# Side-chain changes in a minibinder against leucine-responsive regulatory protein

The target was leucine-responsive regulatory protein, a bacterial transcriptional regulator. Its modeled site consisted of a β-strand, the helical surface beside it and nearby loops.

Target sequence: MPDSIDLKLLRVLQSEPSLSVAELGERIGLSHTPCWRRLKKLEADGLISGRNVVLDADALGLHITVFCFIRLKQHDRASMEAFEEGARAHPNILQCYTMSGEQDYLLRVVAGSVKAYERLLKKDLLSLPYIGTLNSSFAMSEIKNSSILPI

Starting binder, 86 residues: MAKILEEARIEARGQLFVYRLLEDPEEGEFISQVYIYDDPDDPDDYIEVFIRFSLYGRDEAEVEAEAEDVFDSWVLDAAREAARLN

This is the structural model for those sequences.
């Protein structure tokens, strides 16, 4: 369980990931060595699960986001695992969630254009096993997309 | 109530493809839809695919054209596929 100092460290780190260990320590009231020790433990315990560079998708040519709601024809474990493996493997699928309610999965898919999405839908998404219904909705604007956890 | 604006039915490789372009003014959207029947004699064995094009204050003619472009592309591709069997 992270203590109050660990939570402080995590709050600052996720908001200012470029800080050195010494700078991070200054923000939370620790010198370099105890800050480094806590940071290393949080990584080893898996509370810091990774580090990513945040990129501007639109500037890099990925202009649209599509949310795909999927219901499978079959709901046995093997069918679901086969679909999930396919979803994990596709580079344009950035998120895949199992859903409560009438739909089985929600995918967040990125593409360069409506035409590009149409092509990946026909060639790649419809090739995923056991799809019964695939409902695509375009995200019209991105109001907020934050990785910052409220800790 | 959704209204069918265009419909095309194409048989290819033992499958039946039913393409529809829909308008749903109550939801404020156009829809490009296809039902893919792997066995046309089995009405319960199909894949339902649709893409919703919501207005959200955009020009209705522009949004309709987006949905129609997808519908036309699907129908054209399916017609080309069917022709390869001949």
């Amino acid at each position: 369980m992270p203590d109050s100092i660990d939570l402080k460290l995590l709050r600052v780190l996720q908001s200012e990931p470029s800080l050195s260990v010494a700078e991070l320590g200054e923000r939370i009231g620790l010198s370099h060595t105890p800050c480094w020790r806590r940071l290393k433990k949080l990584e080893a315990d898996g509370l810091i699960s990774g580090r990513n560079v945040v990129l501007d998708a639109d500037a890099l040519g990925l202009h649209i986001t599509v949310f795909c709601f999927i219901r499978l024809k079959q709901h046995d474990r093997a069918s679901m695992e086969a679909f999930e493996e396919g979803a994990r493997a596709h580079p344009n699928i950035l998120q895949c969630y199992t859903m409560s309610g009438e739909q089985d999965y929600l995918l967040r898919v990125v593409a360069g254009s409506v035409k590009a999405y149409e092509r990946l839908l026909k060639k790649d998404l419809l090739s995923l096993p056991y799809i019964g219904t695939l409902n695509s909705s375009f995200a019209m604007s991105e109001i907020k997309n934050s990785s910052i956890l409220p800790i | 109530m959704a209204k069918i604006l265009e419909e095309a039915r194409i048989e290819a490789r033992g499958q039946l493809f039913v393409y529809r372009l829909l308008e749903d003014p109550e939801e404020g959207e156009f829809i490009s839809q296809v039902y893919i029947y792997d066995d046309p004699d089995d009405p319960d064995d199909y894949i339902e695919v649709f893409i919703r094009f919501s207005l959200y204050g955009r020009d209705e003619a522009e949004v309709e054209a987006e949905a129609e472009d997808v519908f036309d592309s699907w129908v054209l591709d399916a017609a080309r596929e069917a022709a390869r069997l001949n």

The binder's fourth strand paired with the target strand running from G132 to F138, while the binder's helix lay against target E118 and K122. All complexes here were computer models, so the structures and binding outcomes were predicted rather than measured. The starting binder served as the first lead.

## 1. I47Y

Binder I47, in the pairing strand, rested against target I131. Replacing it with tyrosine was predicted to be severely damaging. Y47 lay against target K73 and G132 instead, which suggested that the long aromatic side chain could not settle into the space isoleucine had used. The starting binder remained the lead.

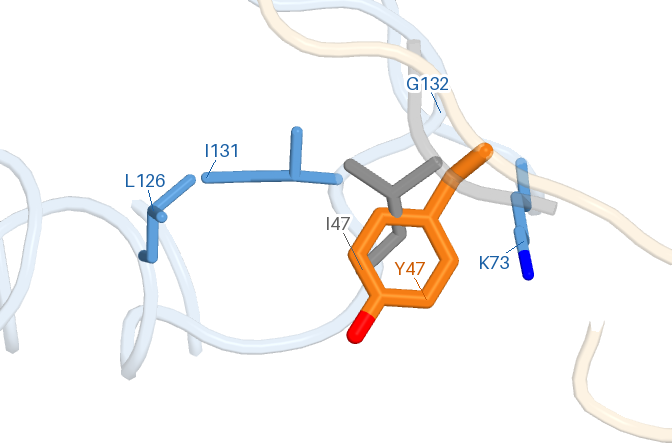
I47Y with target K73, L126, I131 and G132, showing the old side chain in gray, the new one in orange and target residues in blue. Only one of the repeated predictions is pictured each time, with dashes for its possible hydrogen bonds; a bond that most other predictions lack is treated as absent in the text.

## 2. F50L

Binder F50 formed backbone hydrogen bonds with target L134 and S136, and its side chain touched N135. With leucine there, the binder was more likely to bind, by the model, and this design became the current lead. L50 kept the same partners, so the contacts did not explain the gain. Possibly an aliphatic side chain fitted beside the polar N135 more easily than a rigid ring.

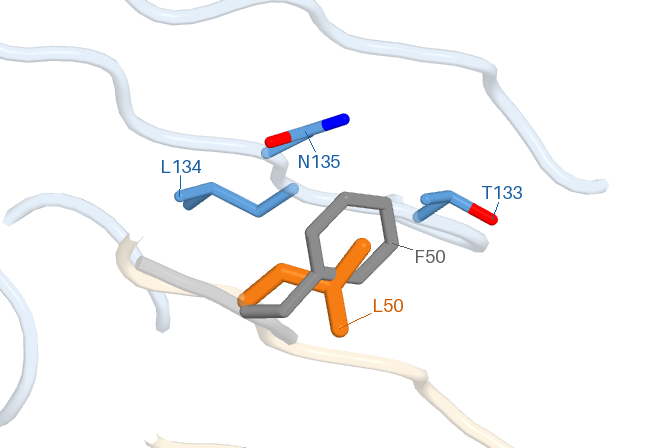
F50L beside target T133, L134 and N135.

## 3. E64Y

Binder E64, in the helix, had no lasting contact with the target. The tyrosine version scored level with the current lead and was not kept. Y64 made no steady contact either, probably leaving the interface indifferent to the lost charge and added ring.

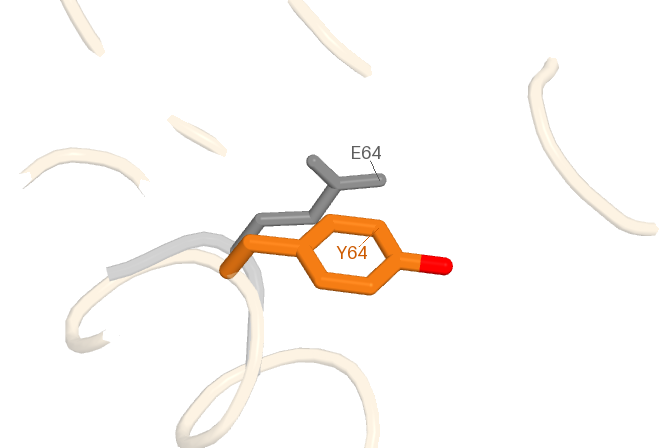
E64Y, with no target residue close enough to draw.

## 4. I47P

This change put proline in place of binder I47, the strand residue touching target I131. It was expected to hurt badly and was dropped. The model could not place the variant on the target with confidence. Proline lacks a backbone NH and restricts backbone angles, so it may have distorted the strand just before the hydrogen bonds made by binder E48.

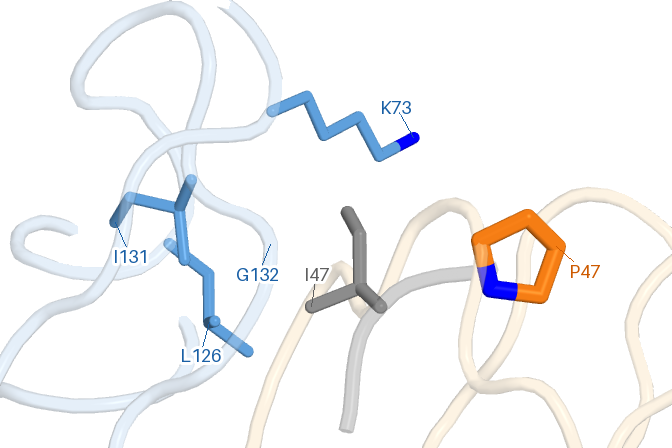
I47P laid onto the earlier design's pose, with target K73, L126, I131 and G132.

## 5. I51L

Binder I51 sat against target L121, S136 and F138, a largely hydrophobic patch. Leucine was predicted to be tolerated, without displacing the current lead. L51 still touched S136 and F138 but traded L121 for target Y117. The patch apparently accepted aliphatic side chains of differing shape.

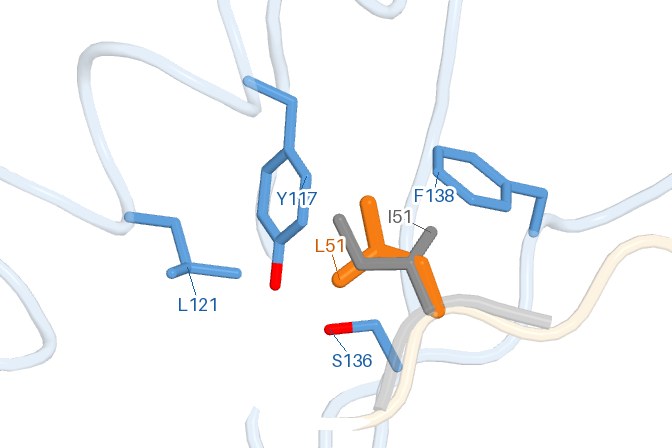
I51L among target Y117, L121, S136 and F138.

## 6. Y35L

Binder Y35 belonged to the third strand and did not consistently touch the target. Changing it to leucine was expected neither to help nor to hurt, so tyrosine stayed. L35 also stayed clear of the target, and the ring seemed unnecessary for the modeled interaction.

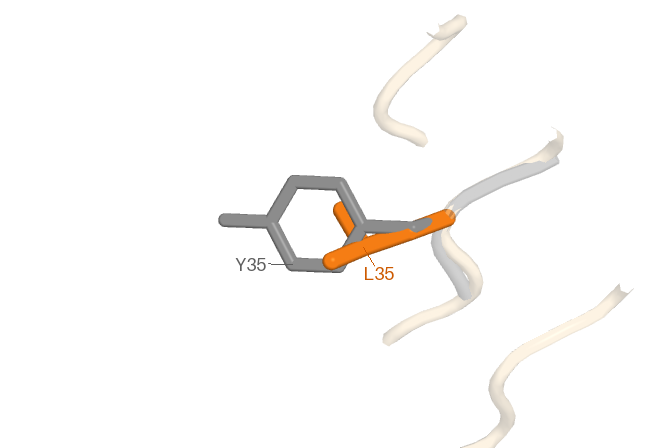
Y35L, with no target residue within drawing distance.

## 7. R84D

Aspartate replaced binder R84, a loop residue near the C-terminus with no stable target partner. The design was about as likely to bind as the current lead, by the model, and was set aside. D84 found no partner either, which probably explained why reversing the charge mattered so little.

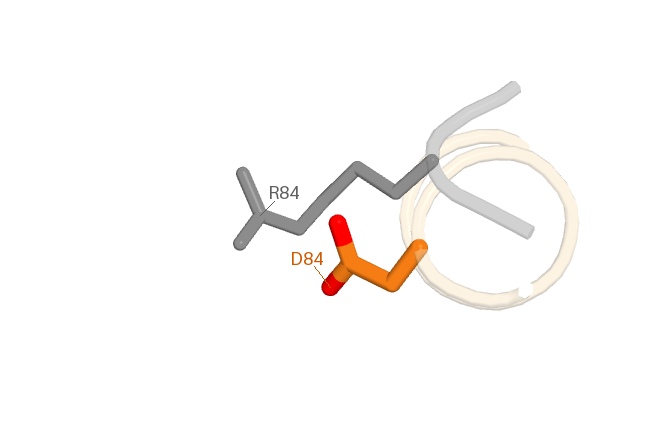
R84D, with no target residue near enough to show.

## 8. I47W

Tryptophan took the place of binder I47 and its contact with target I131. The design scored far below the current lead, which kept isoleucine. No reliable bound arrangement emerged, so there were no new contacts to interpret. Together with the tyrosine result, this suggested too little room for a large aromatic group.

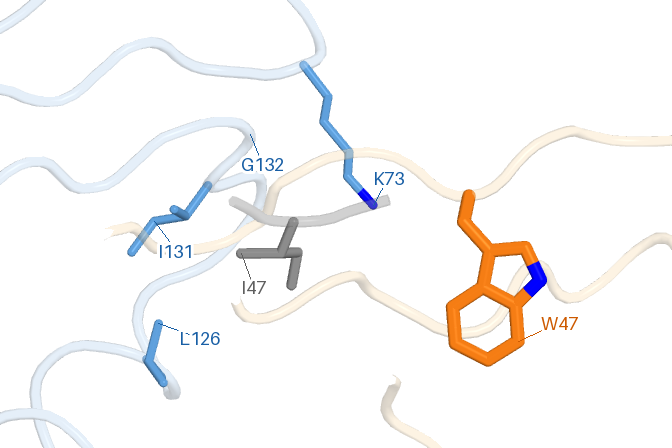
I47W superimposed on the earlier design's pose, with target K73, L126, I131 and G132.

## 9. Y19I

Binder Y19, in the second strand, made no sustained contact with the target. Isoleucine there was predicted to be advantageous, and the design, now carrying F50L and Y19I, became the current lead.

I19 made no steady target contact either, but contacts along the binder's helix changed. Binder S73 gained a hydrogen bond to target K122, while binder W74 lost its contact with target E118. The effect was probably indirect: the β-branched isoleucine suits a strand and may have altered how the helix sat against the binder's own sheet.

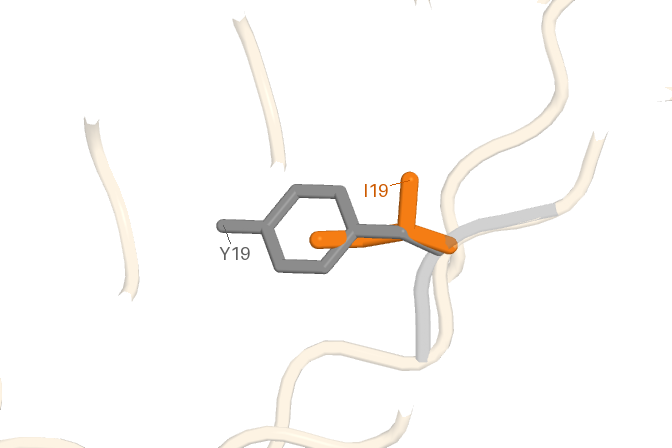
Y19I, with no target residue close enough to appear.

## 10. S73G

Binder S73, in the helix, hydrogen-bonded to target E118 and K122. Glycine was predicted to be tolerated, though it was not adopted. G73 only grazed those residues. Meanwhile, binder D69 formed a salt bridge with target K115 and came close to the like-charged target E118. The salt bridge may have offset the loss, or the serine's hydrogen bonds may have contributed little.

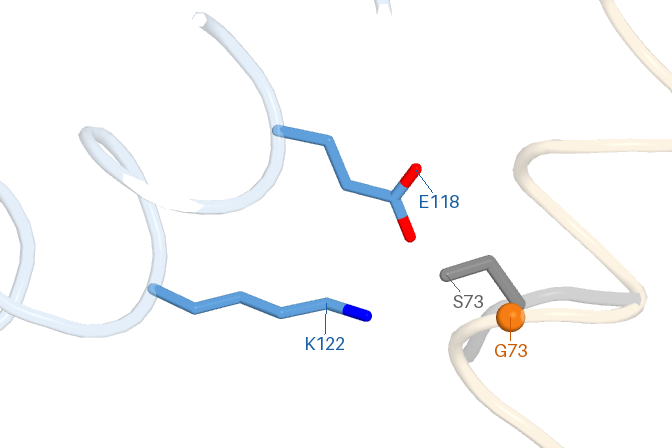
S73G next to target E118 and K122.

## 11. Y56K

Binder Y56, in a loop after the pairing strand, leaned on target M140. With lysine, the design scored about the same as the current lead, and Y56 was retained. K56 also touched M140. Its methylene groups could plausibly supply a nonpolar surface in place of the ring.

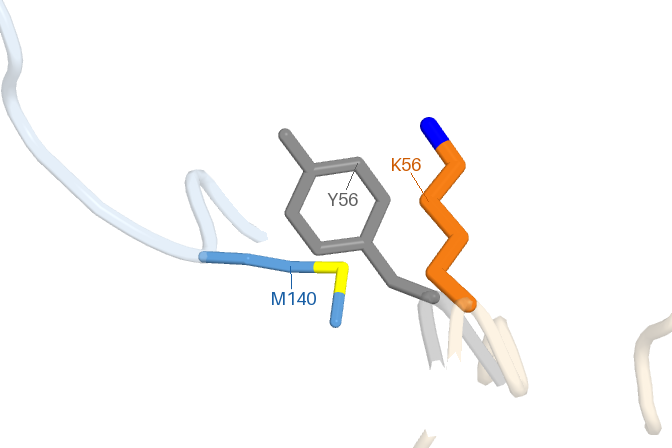
Y56K against target M140.

## 12. E48N

Binder E48 paired through its backbone with target G132 and L134. Asparagine was expected to make little difference and was not carried forward. N48 preserved those hydrogen bonds and touched target T133, while binder R58 lost contact with target M140. The position seemed to work mainly through its backbone, with no need for a negative charge.

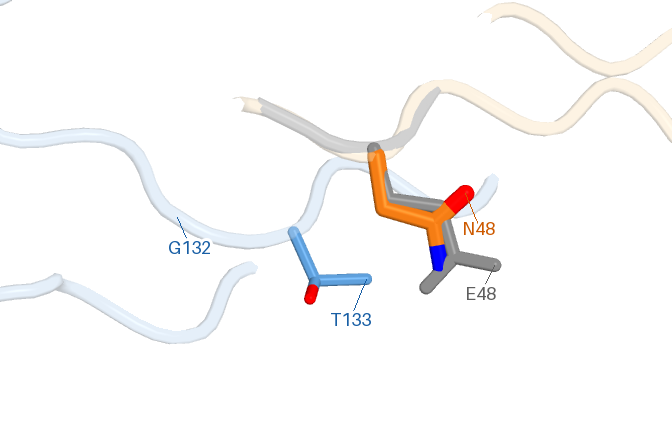
E48N alongside target G132 and T133.

## 13. I51V

Valine shortened binder I51, which contacted target L121, S136 and F138. By the model, binding was no more or less likely, and the current lead stood. V51 kept S136 and F138 but no longer reached L121. Since leucine had also given up L121 without a penalty, that contact appeared dispensable at this position.

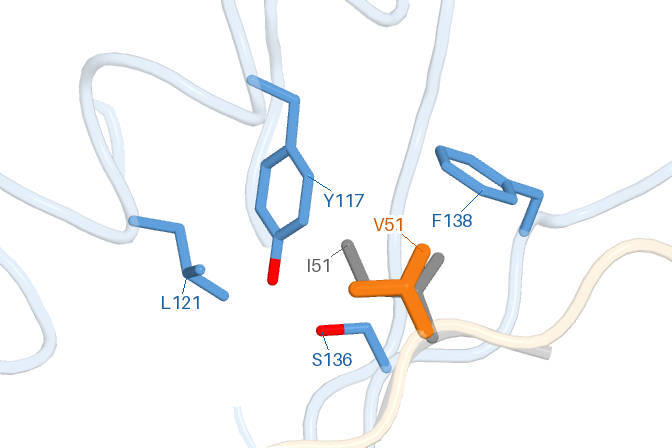
I51V with target Y117, L121, S136 and F138.

## 14. D69E

Binder D69, in the helix, only brushed target E118. Lengthening it to glutamate was predicted to be tolerated but brought no advantage, so aspartate stayed. E69 had no steady target contact. Losing a marginal encounter between like charges presumably changed little.

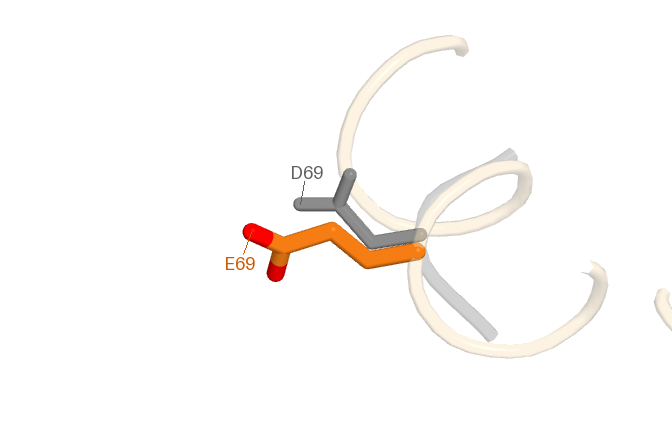
D69E, with no target residue in drawing range.

## 15. P25E

Binder P25 lay in a loop without a regular target contact. The glutamate variant scored on a par with the current lead and was not kept. E25 did not engage the target either, suggesting that the modeled interface did not depend on this proline's rigidity.

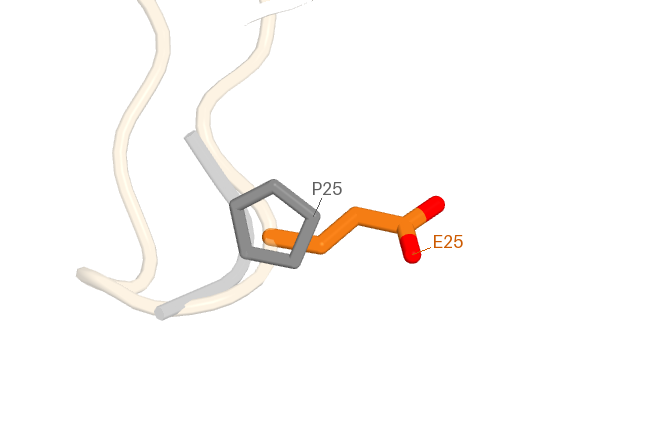
P25E, with no target residue nearby to display.

## 16. L50I

Binder L50 made backbone hydrogen bonds with target L134 and S136 and touched N135. Switching to isoleucine was expected to leave binding much the same, and leucine remained. I50 kept all these contacts, and binder E48 picked up target T133. The earlier gain over phenylalanine therefore probably reflected a smaller aliphatic side chain rather than leucine's exact shape.

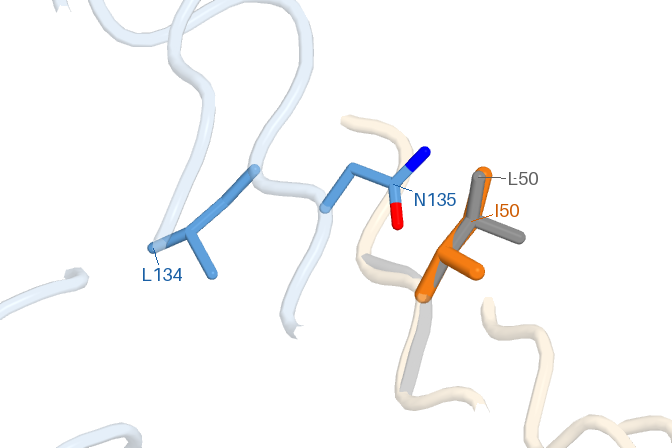
L50I beside target L134 and N135.

## 17. I47V

Valine replaced binder I47, which packed against target I131. The change was predicted to be tolerated, and the current lead held. V47 made only glancing contact with target K73, L126, I131 and G132, while binder E48 gained contact with target T133. Close packing on I131 thus seemed less important than a compact, strand-friendly residue, which would fit the tyrosine, proline and tryptophan results too.

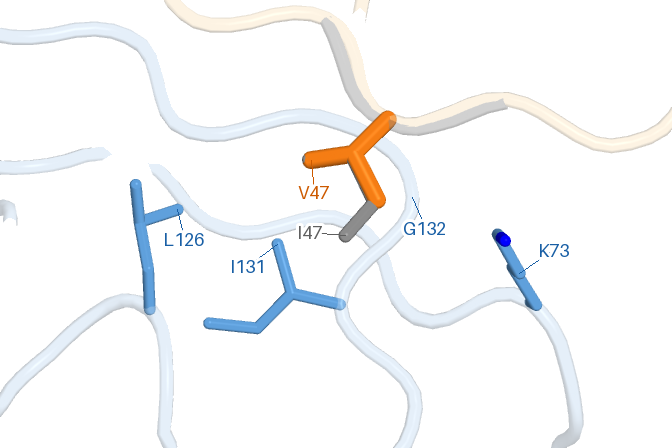
I47V near target K73, L126, I131 and G132.

## What the predictions favored for this target

The best design overall was design 9, carrying F50L and Y19I. It scored far above the starting binder, and its interface was modeled with confidence.

Final sequence: MAKILEEARIEARGQLFVIRLLEDPEEGEFISQVYIYDDPDDPDDYIEVLIRFSLYGRDEAEVEAEAEDVFDSWVLDAAREAARLN

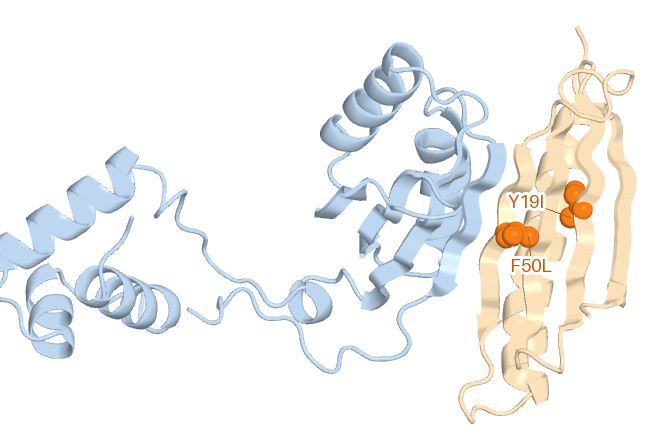
The whole final complex, with the target in pale blue, the binder in pale orange and the side chains that differ from the start as orange spheres.

The modeled interface centered on strand pairing, with binder E48, L50 and R52 making backbone hydrogen bonds to target G132, L134 and S136. Between them, binder V49 and I51, followed by F53, covered target L121, L126 and F138. Around this core, binder D45 formed a salt bridge with target K73, and binder Y56 and R58 touched target M140. In the binder's helix, V70 and S73 met target E118, S73 and D77 made polar contacts with target K122, and W74 lay against target K122 and L126. Many of these residues were never changed, so their individual importance remained untested.

The predictions favored compact aliphatic side chains along the binder's pairing strand: isoleucine or valine at 47, leucine or isoleucine over phenylalanine at 50, and isoleucine, leucine or valine at 51. They also favored isoleucine over tyrosine at binder position 19, away from direct contact, and allowed some freedom at 48, 56 and 73. The clearest things to avoid, by the model, were a large aromatic residue or a proline at binder position 47.